Client: The target is a trafficking protein particle complex subunit from Heterotrichida.

Target sequence: MVYEFYIFNNVGNCLFYLNLRGTTPEKNPQDKQKLIFGMMHTMKSMCRKFSPQPISVSPFTSYVTDAYKLHILETSSGLNFVMFTHPDMMDQTHSLKWIYSTIYCTFVIRNPFYEPKKPITSVVFKQKLEEYLLTLAR

Starting minibinder: MSRSERRRRRLERRMEELIELKDDFKEMFRLQSRLFDDMIDDERRDREESRELKDLKRFFKDVAEDLMEEIERALRELRRELNR

Co-folded model of the target and the binder:
Amino acid sequence: MVYEFYIFNNVGNCLFYLNLRGTTPEKNPQDKQKLIFGMMHTMKSMCRKFSPQPISVSPFTSYVTDAYKLHILETSSGLNFVMFTHPDMMDQTHSLKWIYSTIYCTFVIRNPFYEPKKPITSVVFKQKLEEYLLTLAR
Amino acid sequence: MSRSERRRRRLERRMEELIELKDDFKEMFRLQSRLFDDMIDDERRDREESRELKDLKRFFKDVAEDLMEEIERALRELRRELNR
């Protein structure tokens, strides 16, 4: 089951947030978003420095604990697509690439009213993304 | 400089890099943990929001501990190589 989904730009601004757990609306989601980006950025930086392979792009892409599984796709344009799921969920690299290449490109990039670097407010994007995430098993 | 001396220098340099990485990561994680605690203690948050932040803090703590253990394991291997 997919719990939460985020899109961050390369400076840490959250462009899109979706909570699929059915929790009550959050009063201050921006604080949680900042913490997630900060920790994700720290983990990615550490993994790059720990690896002796600076040319290859082997970015931190997933991590699992008892509570969550974290899945990350960093696009060539510097966006970070972040998904939190149940720990038992399979690798979601293909799903994240599909979301970027198909849903994001179709309903955000090709939307002539979208302003780059601004929050994504498209209702169609949200609907299509939510439909897709709900199809991902368990 | 001999082949044995170049090998020893490479291993020592890598150990220094990993020790520095470990120290830098500990400091960054300590700072991030303080931000979590400040947000958990914010009086404007209800109990569910505080619980969710505590769960996230625990998640990232588990990640940090695993990554630190990976660095420690690599340091132990380098120490063994220096003693061969």

Consultant: Every structure and binding outcome here is predicted, not measured.

Client: Is D62Q likely to be harmful to binding?

Consultant: Yes, likely harmful. D62, on the binder's second helix, only grazes the target's Y63 and T65. The longer, neutral glutamine rests against T65, but elsewhere the binder's F36 loses its packing on target M39, and its E49 on target K27. Those losses may outweigh the gain. The starting design remains the incumbent.

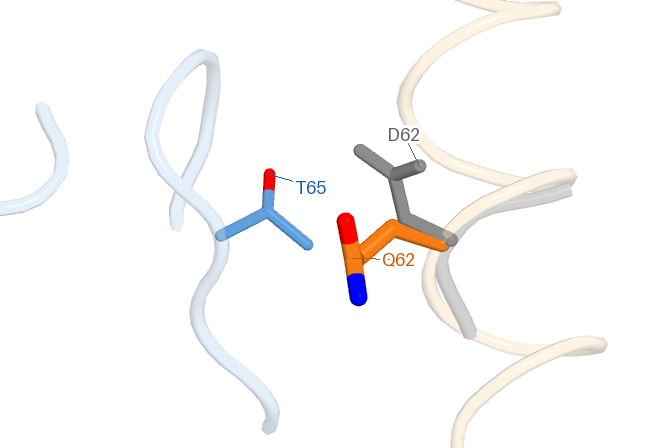
D62Q beside target T65, with the old side chain in gray, the new one in orange and target residues in blue. These views use one predicted model apiece and draw its polar contacts as dashes; the discussion ignores those that don't recur across predictions.

Client: Give a verdict on Q32L/F59I: tighter, looser, or the same binding?

Consultant: Predicted to be far looser. In the incumbent, Q32 on the first helix lies against the target's G38 and M39, while F59 on the second sits among its T65, Y68, L70 and F84. The variant removes a polar amide and trades a broad ring for a shorter, branched side chain. No reliable bound arrangement emerges, so I cannot say which mutation is responsible.

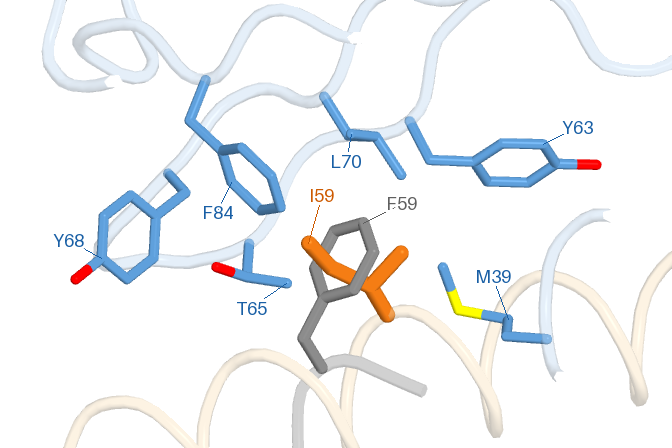
F59I with target M39, Y63, T65, Y68, L70 and F84.

Client: What's the effect of L35F on binding?

Consultant: Negative, as predicted. The binder's L35, on the first helix, hardly reaches the target's own L35. Phenylalanine does pack against it, and the binder's Q32 gains a hydrogen bond to the backbone of target G38. These added contacts don't explain the decline.

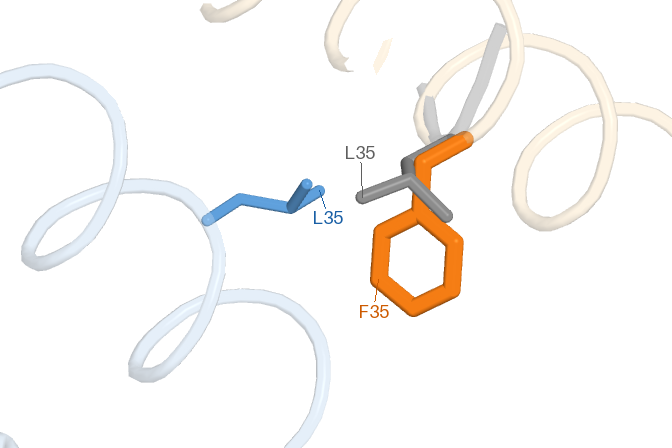
Binder mutation L35F next to target L35.

Client: Could F59L give the binder a tighter hold on the target?

Consultant: No, the predicted hold stays similar. Leucine keeps the target's T65, Y68 and L70, gives up F84, and picks up M39 and Y63. Other contacts reshuffle, with the binder's F29 and F36 leaving target M39 and its D46 forming a salt bridge to target K27. This largely hydrophobic patch seems not to require an aromatic ring. The incumbent keeps F59.

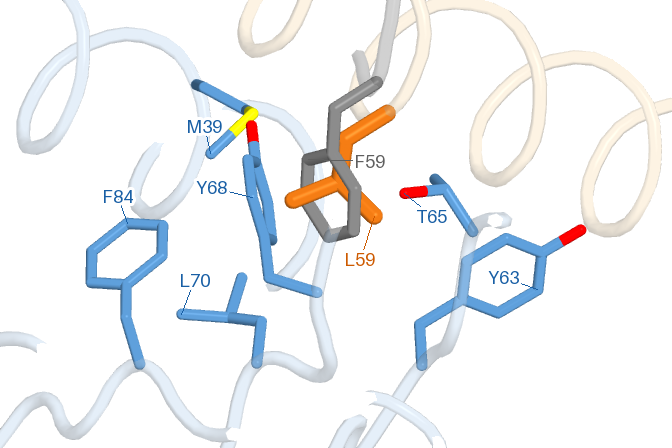
F59L with target M39, Y63, T65, Y68, L70 and F84.

Client: Assume L18K/F59W were introduced. Is binding predicted to drop?

Consultant: Yes, predicted to drop sharply. Lysine still lies on the target's F50, as the first helix's L18 does, but brings a charge to a hydrophobic contact. Tryptophan loses target F84 while reaching M39, M43 and Y63. The binder's R14 also loses its hydrogen bond to the backbone of target F50. Either the charge or the larger ring could be at fault.

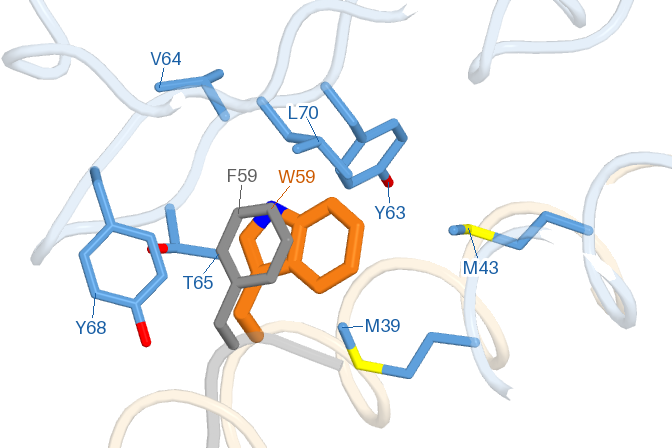
F59W with target M39, M43, Y63, V64, T65, Y68 and L70.

Client: Is M39W likely to hurt binding?

Consultant: Yes, it likely does. The binder's M39, late in the first helix, packs against the target's D31 and L35. Tryptophan finds only the same partners, and the binder's E49 loses its hydrogen bond to the backbone of target K27. The rigid bulk may disturb the neighboring fit.

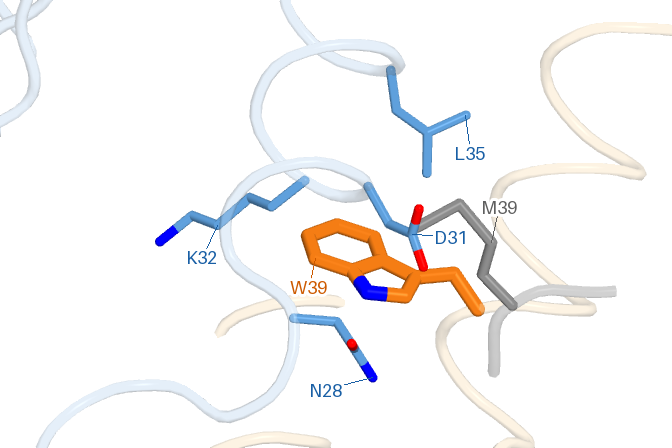
Binder mutation M39W with target N28, D31, K32 and L35.

Client: And F25M: tighter, looser, or the same?

Consultant: Looser, by prediction. F25, in the middle of the first helix, spans the target's T42 and M46, whereas methionine retains only M46. The binder's L21 also comes off target F50, and its R45 loses a salt bridge to target D31. A broad, rigid ring probably seats this helix better than a flexible chain.

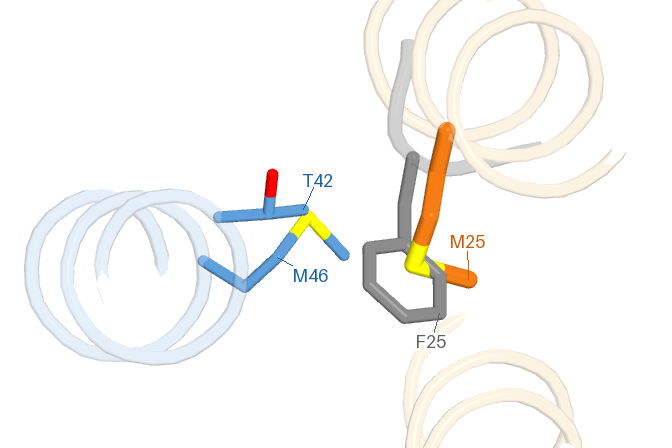
F25M with target T42 and M46.

Client: What does R14Q do to binding?

Consultant: Negative is the prediction. R14, on the first helix, hydrogen-bonds to the backbone of the target's F50, at the end of a target helix. Glutamine makes no lasting contact. It can donate hydrogen bonds too, but probably lacks arginine's reach.

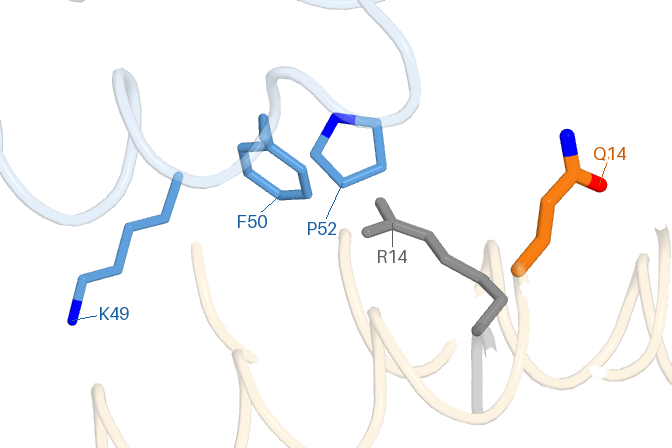
R14Q with target K49, F50 and P52.

Client: Could R45Y/F60L tighten the hold?

Consultant: No, a much looser hold is predicted, with no dependable placement on the target. In the incumbent, R45 in the binder's connecting loop forms a salt bridge with target D31, and F60 on the second helix packs against target I36, M39 and M43. Tyrosine lacks the charge and leucine offers less surface, but their effects cannot be separated here.

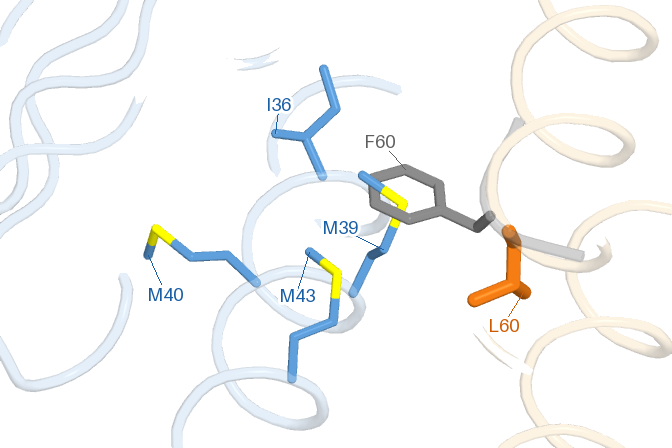
Binder mutation F60L with target I36, M39, M40 and M43.

Client: Suppose R44S/F59L were introduced. Is binding predicted to fall?

Consultant: No, it is predicted to stay about level. The binder's loop residue R44 only brushes target K27, and serine has no persistent contact. Leucine again keeps target T65, Y68 and L70, trading F84 for M39. Since F59L alone is also neutral, R44 appears to contribute little. Neither mutation is kept.

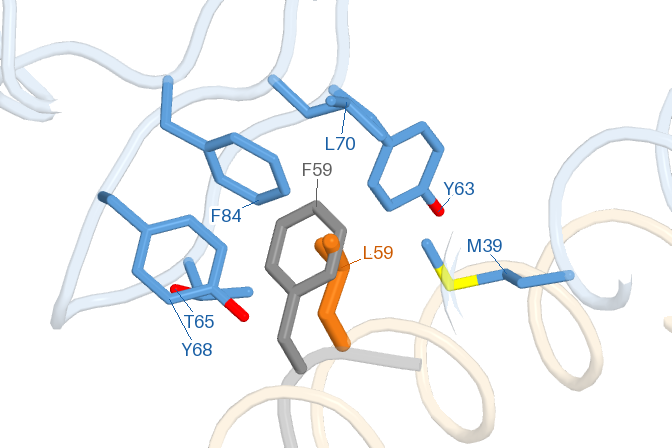
F59L with target M39, Y63, T65, Y68, L70 and F84.

Client: Is V63I likely to be harmful?

Consultant: No, likely beneficial. The binder's V63, on the second helix, packs against the target's M43 and Y63. Isoleucine preserves both and also reaches the target's F60. Its extra carbon plausibly fills spare hydrophobic space while keeping valine's branched shape. This variant becomes the incumbent.

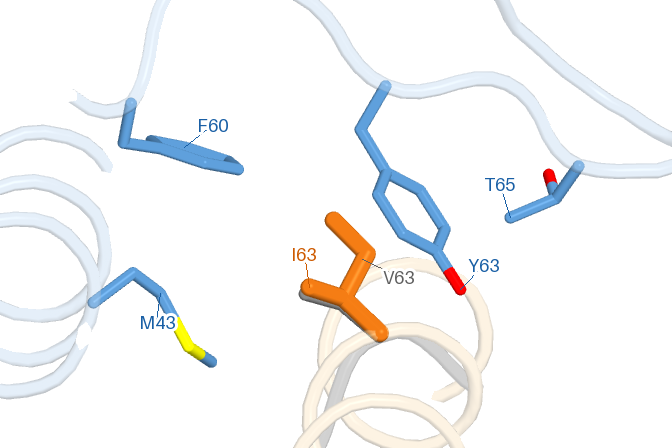
V63I with target M43, F60, Y63 and T65.

Client: What is the verdict on Q32T/L56V?

Consultant: Much looser in the prediction. Threonine keeps the target's M39 but loses the G38 contact that glutamine makes. On the second helix, L56 touches target K32, I36 and F84, while valine retains only K32. The binder's F29 also loses target M43. Both shorter side chains seem to leave gaps, though how they share the blame is unknown.

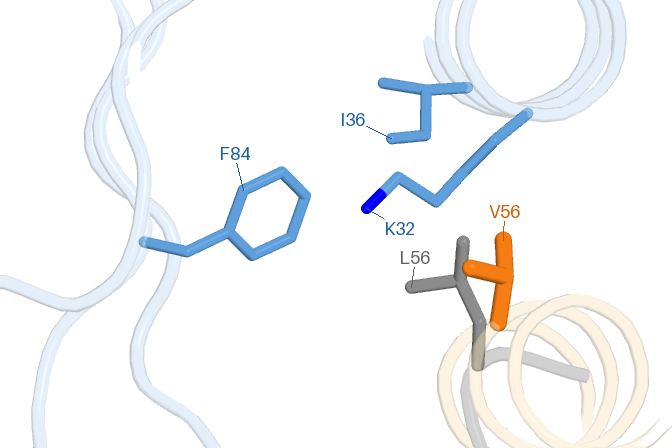
L56V with target K32, I36 and F84.

Client: What's the effect of D46W/F60I?

Consultant: Negative, and strongly so in the prediction, which yields no trustworthy complex. In the incumbent, the binder's loop residue D46 forms a salt bridge with target K27, which tryptophan cannot do. Isoleucine removes the ring that lies on target I36, M39 and M43. Both variants replacing the binder's F60 fare very poorly, suggesting the ring matters, but each also changes a charged loop residue.

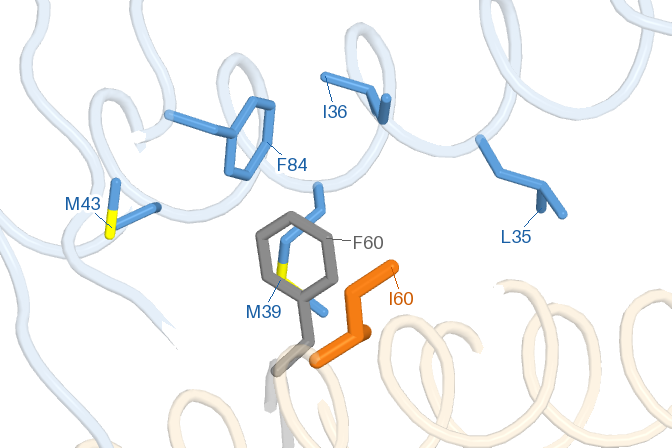
Binder mutation F60I with target L35, I36, M39, M43 and F84.

Client: Could L67F give a tighter hold?

Consultant: No, the expected hold is looser. L67, on the second helix, nestles against the target's M46 and C47. Phenylalanine adds target F50, but the binder's F29 and F60 both lose target M43, and its I71 loses target M46. The larger ring may push its neighbors off the surface, a cost that new hydrogen bonds from the binder's Q32 apparently do not repay.

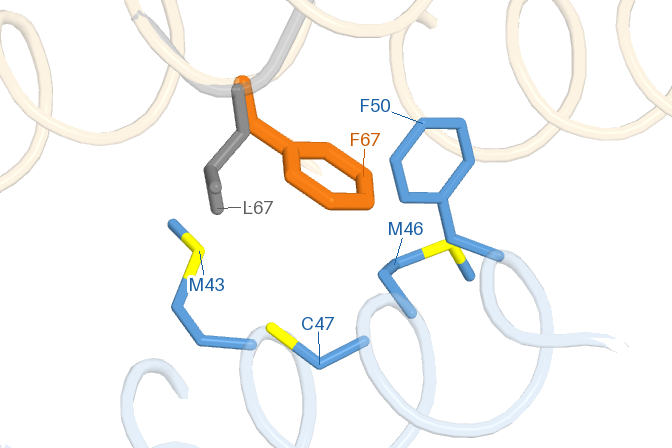
L67F with target M43, M46, C47 and F50.

Client: Assume E27R/D55R were introduced. Is binding predicted to drop?

Consultant: No, it's predicted to rise. Position 27, on the binder's first helix, makes no sustained target contact with either side chain. On the second helix, D55 just skims target Y68, whereas arginine packs against that ring, although near the like-charged target R21. The packing may help, as may the shift toward positive charge, but neither mutation can be credited alone. Both join V63I in the new incumbent.

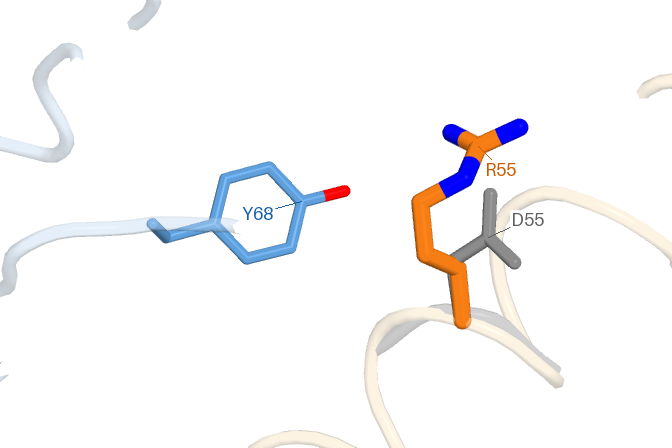
D55R beside target Y68.

Client: Is M39A likely to be harmful to binding?

Consultant: No, likely beneficial. Alanine gives up methionine's packing on target D31 and scarcely touches target L35. The binder's F60 now also reaches target M40, while its D46 loses the salt bridge to target K27. With tryptophan worse here and alanine better, less bulk may let the hydrophobic face settle more closely. M39A is carried forward.

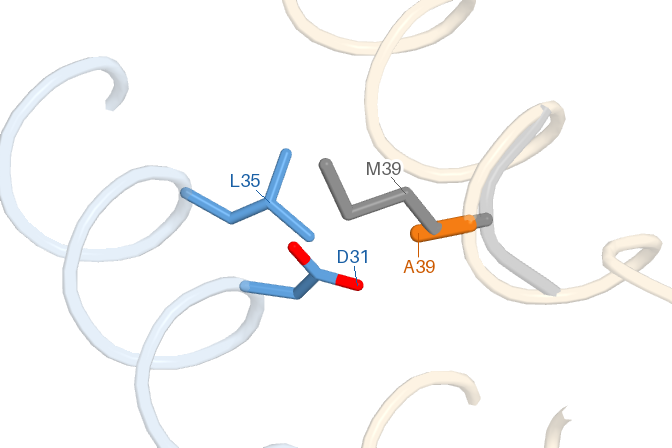
Binder mutation M39A with target D31 and L35.

Client: Which design is best overall?

Consultant: The one carrying E27R/M39A/D55R/V63I. It is predicted to bind far better than the starting design, with a confidently modelled interface.

Final sequence: MSRSERRRRRLERRMEELIELKDDFKRMFRLQSRLFDDAIDDERRDREESRELKRLKRFFKDIAEDLMEEIERALRELRRELNR

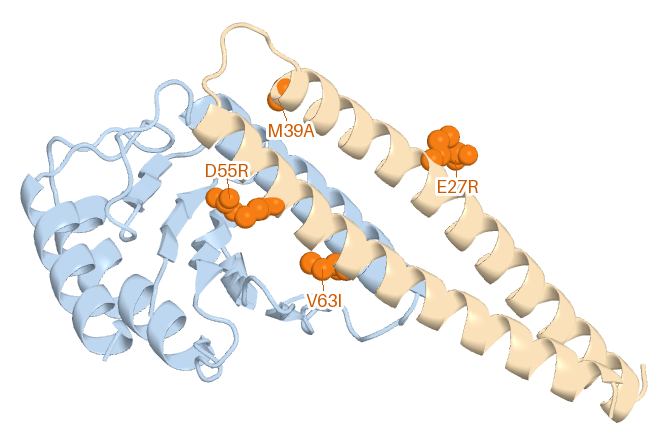
The whole final complex, with the target in pale blue, the binder in pale orange and side chains that differ from the start as orange spheres.

Client: What does this target want from a binder?

Consultant: The predictions favor two helices laying well-fitted hydrophobic side chains along the target's helix from L35 to F50 and the neighboring patch around Y63, L70 and F84. On the binder, they favor phenylalanine at 25, isoleucine at 63, leucine at 67, and either phenylalanine or leucine at 59. F29 and F36 add packing on target M39. L18, Q32, L56 and F60 look worth keeping, though they change only in paired mutations.

At the edges, the favored design has a long hydrogen-bond donor, R14, reaching the backbone of target F50, and retains R45 against target D31 and D66 against target Y63. It has a small residue at binder position 39, and arginines at 27 and 55, supported only as a pair.

The predictions argue against larger rings at binder positions 35, 39 and 67, glutamine at 14 or 62, and methionine at 25. An added contact is no guarantee of improvement, especially when it comes at the expense of packing nearby.